User: The target is a bacterial TetR-family transcriptional regulator: MSTIDSSSSMAGQRGPTEHGVRDQIVDAAREHFSRFGYGKTTVADLAKAIGFSKAYIYKFFDSKQAIGQAICTQTLEQVFAGGTAGLVEGKSASDKLRRFFNGIVTASAELFFEDKMLYDIAAHAAEERWPSVIAYMERAEETLKAIILAGREAGEFERKTPIDETCEAILLAMQSFMNPLMLKHNLEGLPEDPAKVINLVLRSLAP

The starting binder is this nanobody, with residues numbered sequentially along each chain: EVQLVESGGGLVQAGGSLRLSCVASGITFKGGWLAWYRQPPGNERDWVATILNDHTRYADSVKGRFTVSRDNAKNTLYLQMNSLEPEDTATYYCWDMTDDIWGQGTLVTVSS

A model of the two together, with the target as the first chain:
Amino acid sequence: MSTIDSSSSMAGQRGPTEHGVRDQIVDAAREHFSRFGYGKTTVADLAKAIGFSKAYIYKFFDSKQAIGQAICTQTLEQVFAGGTAGLVEGKSASDKLRRFFNGIVTASAELFFEDKMLYDIAAHAAEERWPSVIAYMERAEETLKAIILAGREAGEFERKTPIDETCEAILLAMQSFMNPLMLKHNLEGLPEDPAKVINLVLRSLAP
Amino acid sequence: EVQLVESGGGLVQAGGSLRLSCVASGITFKGGWLAWYRQPPGNERDWVATILNDHTRYADSVKGRFTVSRDNAKNTLYLQMNSLEPEDTATYYCWDMTDDIWGQGTLVTVSS
Repeated sequence: MSTIDSSSSMAGQRGPTEHGVRDQIVDAAREHFSRFGYGKTTVADLAKAIGFSKAYIYKFFDSKQAIGQAICTQTLEQVFAGGTAGLVEGKSASDKLRRFFNGIVTASAELFFEDKMLYDIAAHAAEERWPSVIAYMERAEETLKAIILAGREAGEFERKTPIDETCEAILLAMQSFMNPLMLKHNLEGLPEDPAKVINLVLRSLAP
Repeated sequence: EVQLVESGGGLVQAGGSLRLSCVASGITFKGGWLAWYRQPPGNERDWVATILNDHTRYADSVKGRFTVSRDNAKNTLYLQMNSLEPEDTATYYCWDMTDDIWGQGTLVTVSS
């Protein structure tokens, strides 16, 4: 059995692995969607771009949406990483909460200005409630919950409101800025409007 | 320990120019939002300009006259102010959204 070295793997093996081919398809699709748009691209277009048959692409992905889903997952992972990058520098739970949401907003705005077509995939995914968007929001909720619980333990935040209700309310308050479908309609208020909402949230958390 | 320090303010004649600087110490300016605000004497603080990477936005009152820029190697935010008017008289502040830090301000006075 031989594999093709499709990247930096130097084990002396030749030939692609299934992960290597799948990644190759996703990378080509990401590039193509960036240039031409998700809605205008077919699986046939992707097959031509990378030199595969449609049948071979369908071996790895059930649909165009499955490919879009993989790209959207990667894109939202980068946005989420923007939210978590500054957490270690947070001096308090309040500071961590501010840094988390500011990081998400910043990474999302950067995506909009630098790669509008990828931003549009994320917005489409949000409108259609794709699993990648659901997972992104779930990770955001878990991160927020950890911050709130730490703040409650430190005596920094109130403990009267049930934790799940608190986190759900905060995420609802931030929807205009965290949800790719909504952020594009709020760009003129950046960065001030998220800061206003974050400040209101922090006041509501006071013990 | 962490602070933003504005400089470059002073007295200038109407029609003149000034360049403001905001230098960060104790932090490195990150890839986040940076902004200039101003507070005219006896008034509230007003937004002037914002920069995120290469994307800039300006208040209508300064559009075409002011230019915001950043130099990451010098850890510095700039505001180039041209065609100054008496209405531009204010204390100018820089803001770093990532760390939510304000500078102490630099006074600009534009005389007719």

All structures and outcomes here come from computation, not from experiment.

Is G31N/G32W/N53T/D100V likely to make the binder stickier toward the target?

Expert: No, it is predicted to be far less sticky. In the parent, the best design so far, N53 hydrogen-bonds to target E110 and E114, D100 forms a salt bridge with target R98, and both glycines graze the surface. Valine cannot keep that charge pair, but with no reliable pose, the blame cannot be assigned.

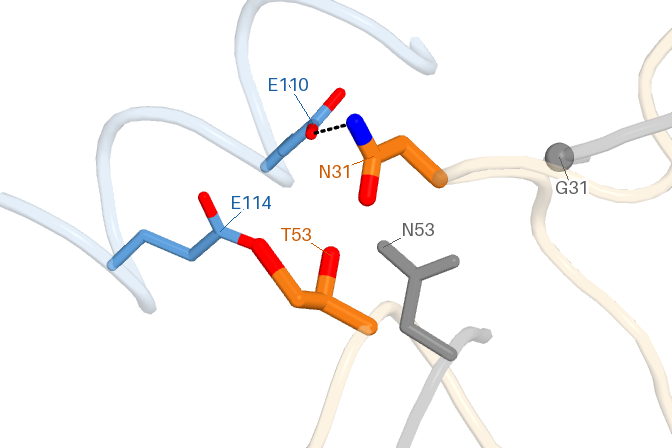
N53T and G31N near target E110 and E114, with old side chains gray, new ones orange and target residues blue. Only one of the repeated predictions is pictured each time, with dashes for its possible hydrogen bonds; the text goes by what most predictions agree on, which may be fewer bonds.

User: How would L52Y/D100L change the binder's engagement with the target?

Expert: It greatly weakens predicted engagement. The parent's L52, in CDR2, nestles against A109, E110 and F113 on a target helix. Tyrosine may be too bulky there, and leucine at 100 gives up the charge that pairs with target R98. Both ideas are inferences, since this design has no dependable pose.

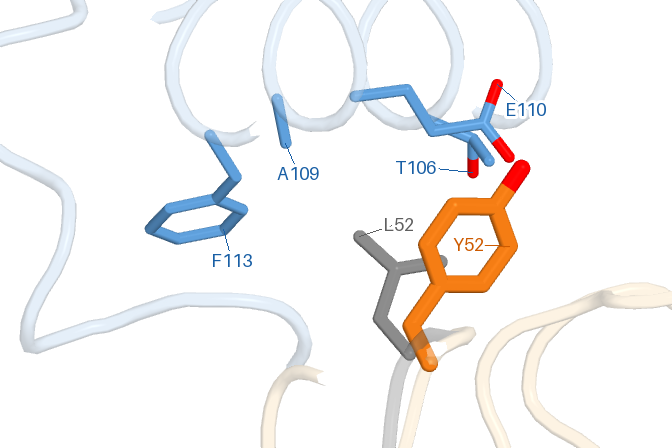
L52Y laid onto the parent's pose, beside target T106, A109, E110 and F113.

User: Does G31Y/D99G favour binding or disfavour it?

Expert: It disfavours it in the predictions. Binder Y31 only brushes target T106 and E110, while G99 loses the salt bridge to target R99, along with a possible repulsion from target E89. Binder K30 also loses its salt bridge to E89, and binder N53 its hydrogen bond to E110. Extra nonpolar contacts from binder W33 and M97 apparently do not compensate.

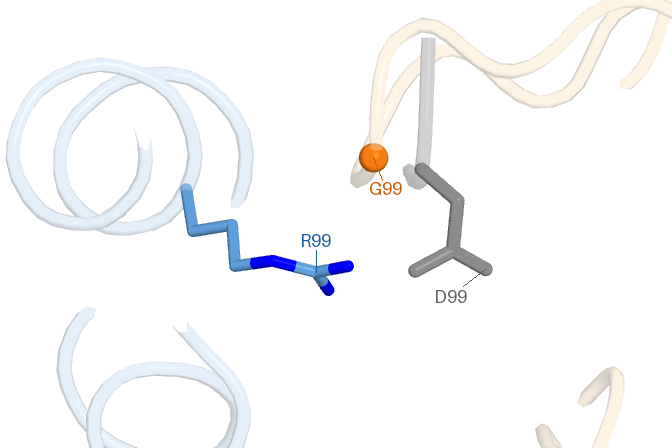
D99G beside target R99.

User: What verdict would you give D100E for binding the target?

Expert: Unfavourable; predicted binding goes down. The parent's D100, in CDR3, lies against target R98 and pairs with its charge. Glutamate keeps the charge and adds a methylene, but this design cannot be placed with confidence, so contacts do not explain the drop.

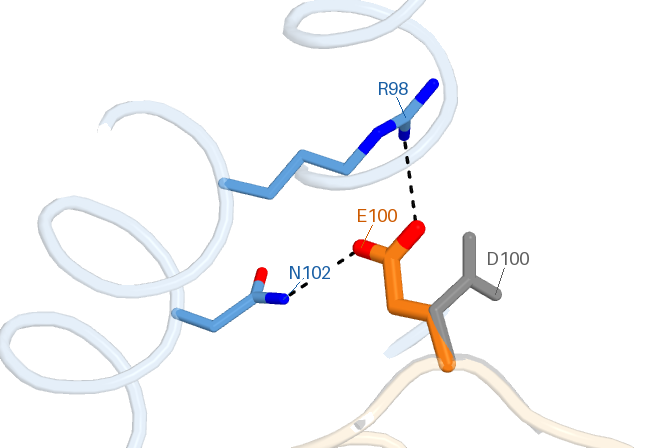
D100E near target R98 and N102.

User: How is the thermodynamic favourability of binding affected by L52N/N53Y/H55W/M97Y?

Expert: It is computed to go down steeply. The parent's L52, N53 and H55 cover the target helix from A109 to E114, while its M97 meets target N102 and P191. A polar replacement for leucine and three larger aromatics could disturb both patches, though no trustworthy pose emerges to show how.

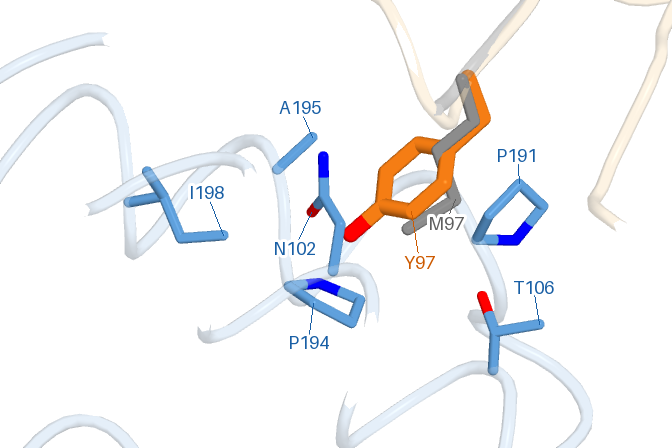
M97Y laid onto the parent's pose, among target N102, T106, P191, P194, A195 and I198.

User: Can I order M97F without worrying about losing binding?

Expert: Going by the predictions, yes: binding should improve, and this design becomes the parent. Binder F97 keeps the backbone hydrogen bond to target N102 and the contact with P191, and also reaches target V105 and A195. The ring probably fills this largely nonpolar patch better than methionine. Binder W33 gains target A109 and binder W95 gains target E192 and A195, although binder T50 leaves P191.

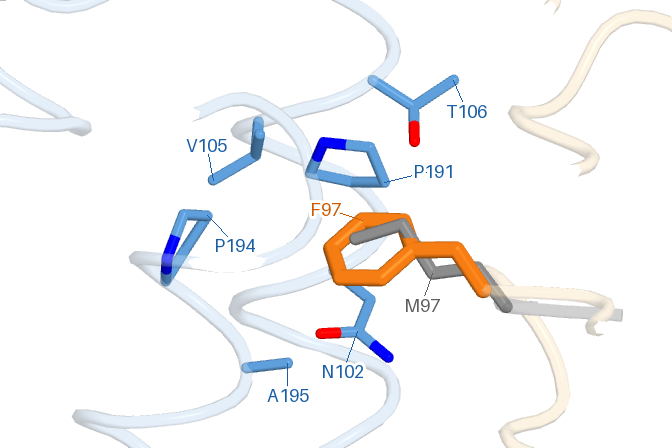
M97F among target N102, V105, T106, P191, P194 and A195.

User: Is L52E likely to make this parent stickier?

Expert: No, it is predicted to be much less sticky. Binder L52 rests against target A109, E110 and F113, so glutamate would put a charge beside nonpolar side chains and another acid. That mismatch is a plausible cause, although there is no reliable pose to confirm it.

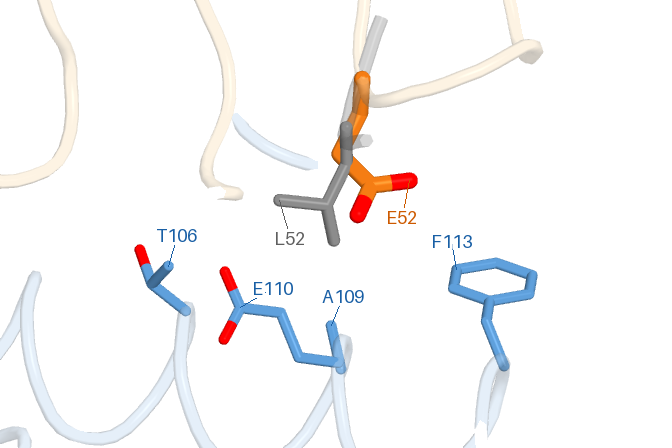
L52E beside target T106, A109, E110 and F113.

User: How would W33M/H55Y change engagement?

Expert: It strengthens modelled engagement, and both mutations carry forward. Binder M33, in CDR1, keeps tryptophan's contacts with target T106, L190 and P191 but not A109, and binder Y55 leans on target F113 as histidine does. Binder F97 now reaches target P194, and binder T98 hydrogen-bonds to T106, while binder Y37 loses its hydrogen bond to target E192. The slimmer methionine may let the interface settle differently, but neither mutation is tested alone.

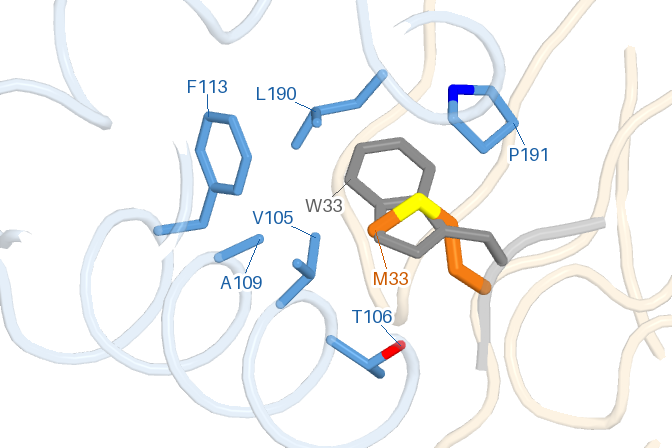
W33M among target V105, T106, A109, F113, L190 and P191.

User: On this parent, does D100E favour binding or disfavour it?

Expert: It is predicted to disfavour it. Binder E100 keeps the salt bridge to target R98, adds packing against that residue and hydrogen-bonds to target N102. These look like gains, so the contacts do not account for the result.

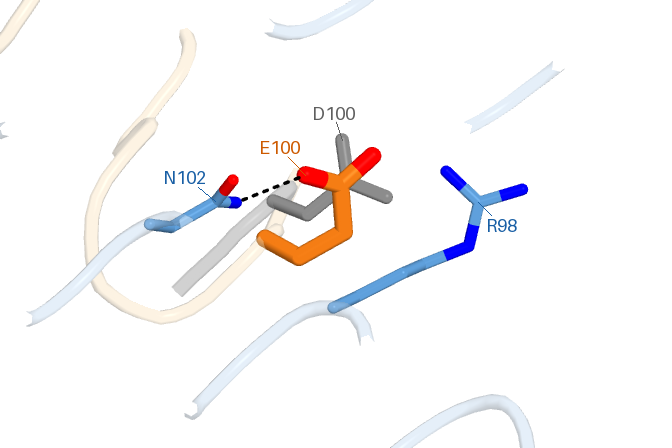
D100E with target R98 and N102.

User: What is your verdict on G31K/D100E?

Expert: Strongly unfavourable; computed binding goes far down. Binder K31 forms a salt bridge with target E114, where glycine only skims the helix. However, binder E100 no longer has a salt bridge to target R98, despite touching it and bonding to target N102, and binder W95 loses target A195. A new charge pair at one end of the site may come at the expense of fit at the other.

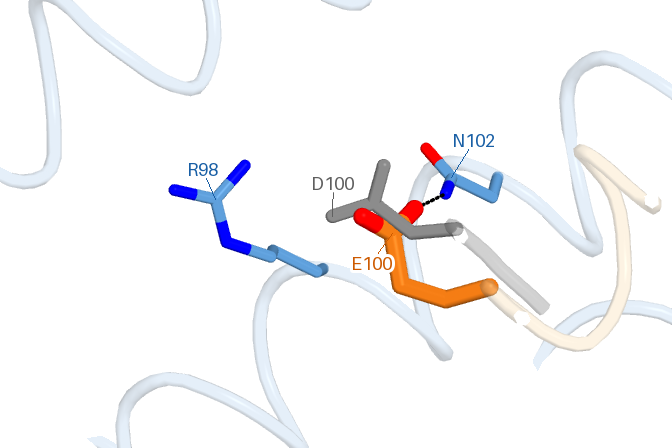
D100E next to target R98 and N102.

User: How does R57V affect the thermodynamic favourability of binding?

Expert: It goes down sharply in the predictions. The parent's R57, in CDR2, hydrogen-bonds to the backbone of target E188 and L190. Valine is short, has no side-chain donor and makes no lasting contact. Binder T50 picks up a bond to the L190 backbone, but that seems a poor substitute, and binder D99 now sits near the like charge of target E89.

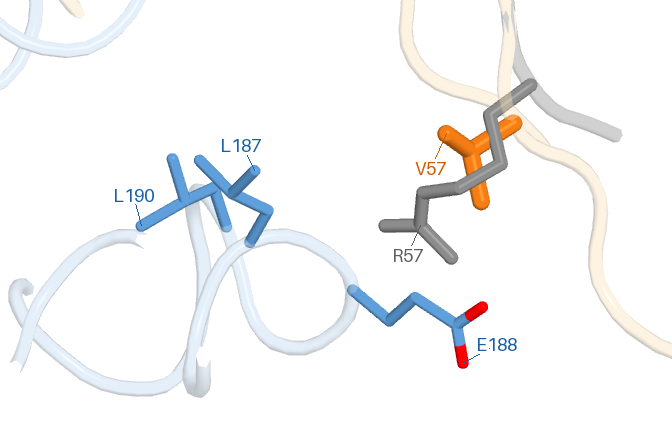
R57V near target L187, E188 and L190.

User: Can I order G31L/L52P/R57Y/F97H without risking binding?

Expert: No, binding is expected to drop a long way. The binder adopts a different pose: its P52 meets target E188, its Y57 moves to target T106 and F113, its H97 lies on target F112, and its L31 has no stable partner. The parent's hydrogen bonds from positions 57 and 97 are gone, suggesting that too many anchors change at once.

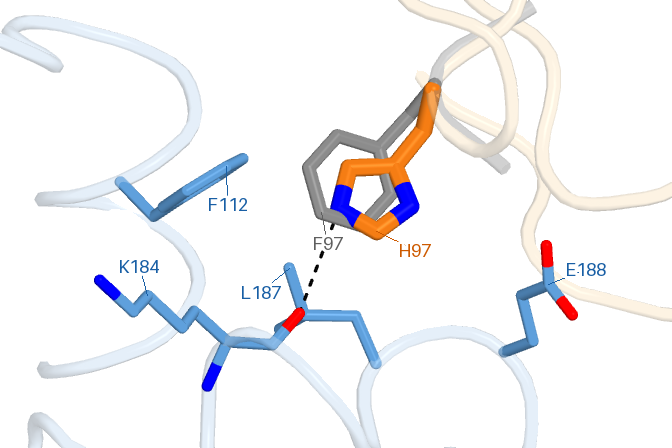
F97H with the parent laid onto the new pose, near target F112, K184, L187 and E188.

User: Is Y55H/R57G/W95Y/D100Q likely to make the binder stickier?

Expert: No, it is predicted to be far less sticky. No convincing pose emerges, so only the parent's contacts offer clues. Glycine removes the side chain that bonds to target E188 and L190, glutamine removes the charge facing target R98, and tyrosine shrinks the ring covering target P191, E192 and A195. Their separate costs are unknown.

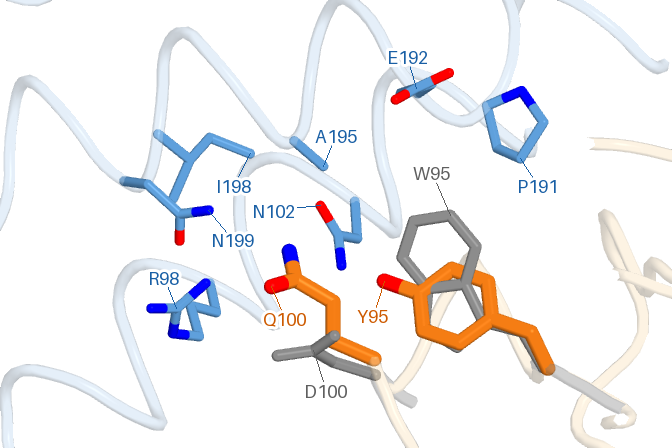
D100Q and W95Y laid onto the parent's pose, near target R98, N102, P191, E192, A195, I198 and N199.

User: How would N53G/Y55H/D99T/D100E change engagement with the target?

Expert: It strengthens predicted engagement, making this the new parent. Binder E100 holds the salt bridge to target R98, rests against target A195 and hydrogen-bonds to target N102 and N199. Binder G53 gives up the hydrogen bond to target E114, binder T99 gives up the salt bridge to target R99, and binder H55 stays on target F113. Since D100E alone fares worse, its effect may depend on the accompanying mutations, perhaps removal of the neighbouring acid, but none can be credited individually.

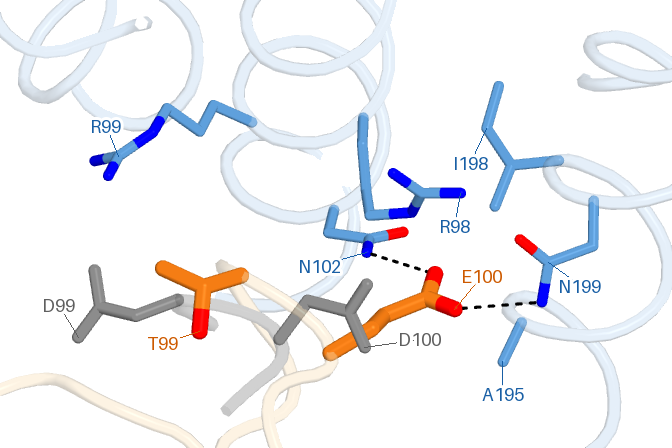
D100E and D99T among target R98, R99, N102, A195, I198 and N199.

User: Does R57K/T98L favour binding or disfavour it?

Expert: It favours it in the predictions, and both mutations are kept. Binder K57 preserves the hydrogen bonds to the backbone of target E188 and L190, as a long, positive donor can. Binder L98 keeps threonine's contact with target R99 and extends to N102, while binder F97 loses target A195. Leucine's added packing may help, though the two effects are not separated.

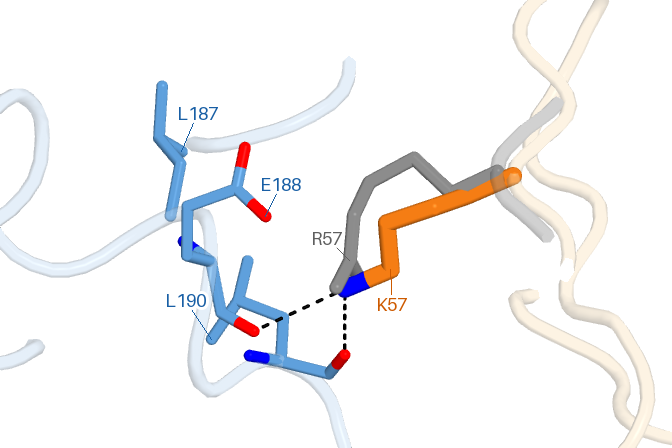
R57K near target L187, E188 and L190.

User: What verdict would you give L98F?

Expert: Unfavourable; modelled binding falls heavily. Binder F98 trades leucine's contacts with target R99 and N102 for target G86 and G103, and binder W95 and E100 both lose target A195. The bulky ring probably needs a different niche and shifts the rest of CDR3.

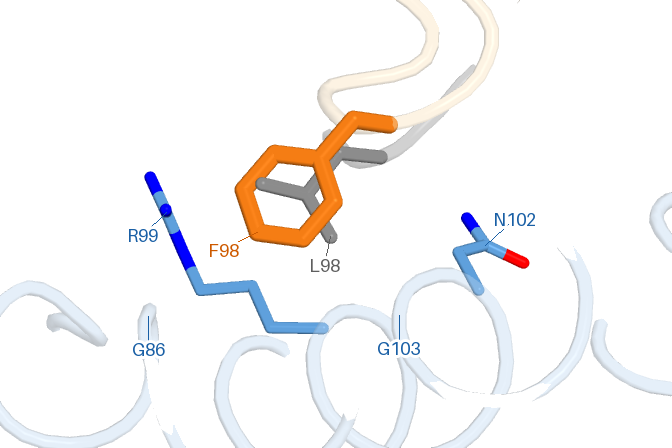
L98F among target G86, R99, N102 and G103.

User: How is the thermodynamic favourability of binding affected by H55I/F97Y?

Expert: It is computed to go down a great deal. Binder I55 still meets target F113, and binder Y97 keeps phenylalanine's contacts while adding target A195 and a further hydrogen bond to target N102. Binder Y37 loses its packing against target E192, but the contacts explain little of the drop. Burying a hydroxyl at 97 or losing the ring at 55 could be costly.

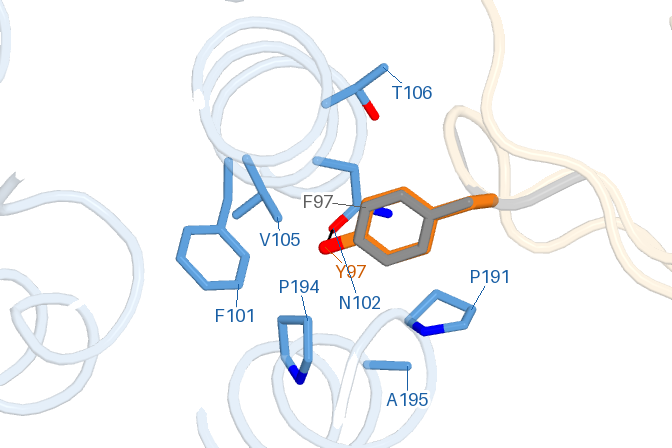
F97Y among target F101, N102, V105, T106, P191, P194 and A195.

User: Can I order L52M/F97M without worrying about losing binding?

Expert: No, predicted binding drops substantially. Binder M52 keeps target F113 and reaches L190, but leaves A109 and E110. Binder M97 has the same partners as phenylalanine, yet binder W95 and E100 lose target A195, and binder Y37 no longer presses against target E192. Two flexible methionines may support the interface less well than a branched chain and a rigid ring.

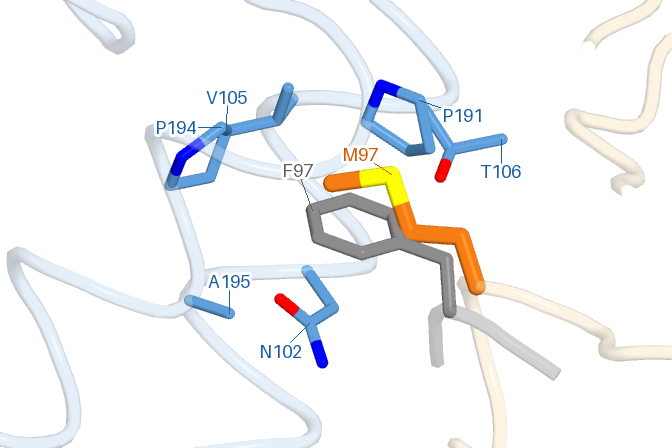
F97M among target N102, V105, T106, P191, P194 and A195.

User: Which design is best overall, and what does this target want from a binder?

Expert: The best carries W33M/N53G/R57K/M97F/T98L/D99T/D100E. It has a confidently modelled interface and is predicted to bind far better than the start.

Its sequence is: EVQLVESGGGLVQAGGSLRLSCVASGITFKGGMLAWYRQPPGNERDWVATILGDHTKYADSVKGRFTVSRDNAKNTLYLQMNSLEPEDTATYYCWDFLTEIWGQGTLVTVSS

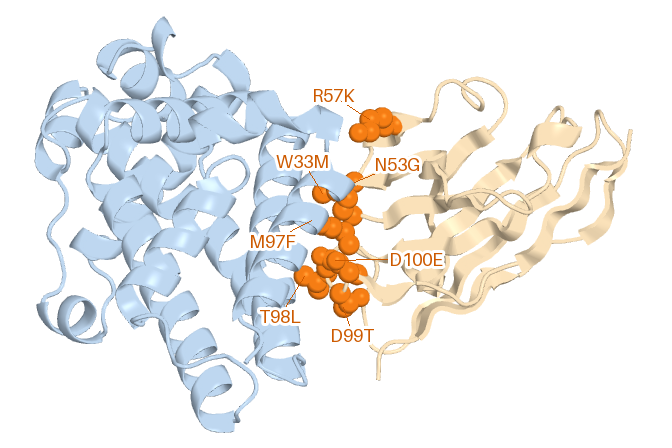
The whole final complex, with the target pale blue, the binder pale orange and side chains that differ from the start as orange spheres.

The predictions favour a nonpolar centre around target P191. Binder F97 supplies a plain aromatic ring that also meets target V105 and P194, plus a backbone hydrogen bond to target N102, with binder M33 and W95 alongside. Near target F113, they favour leucine at binder position 52 and accept histidine or tyrosine at 55. At binder 98, leucine suits target R99 and N102.

Polar anchors surround this centre. Binder 57 does best with a long, positive donor, lysine or arginine, for the backbone of target E188 and L190, and binder framework residue Y37 bonds to target E192. Binder 100 does best with an acid facing target R98, though glutamate comes out ahead only when introduced with N53G/Y55H/D99T.

Single mutations argue against an acid at binder 52, a short nonpolar side chain at 57 and a bulky ring at 98. Less directly, combined mutations argue against replacing binder G31, putting a polar ring at 97 or removing the charge at 100. An added hydrogen bond or salt bridge does not by itself ensure better predicted binding.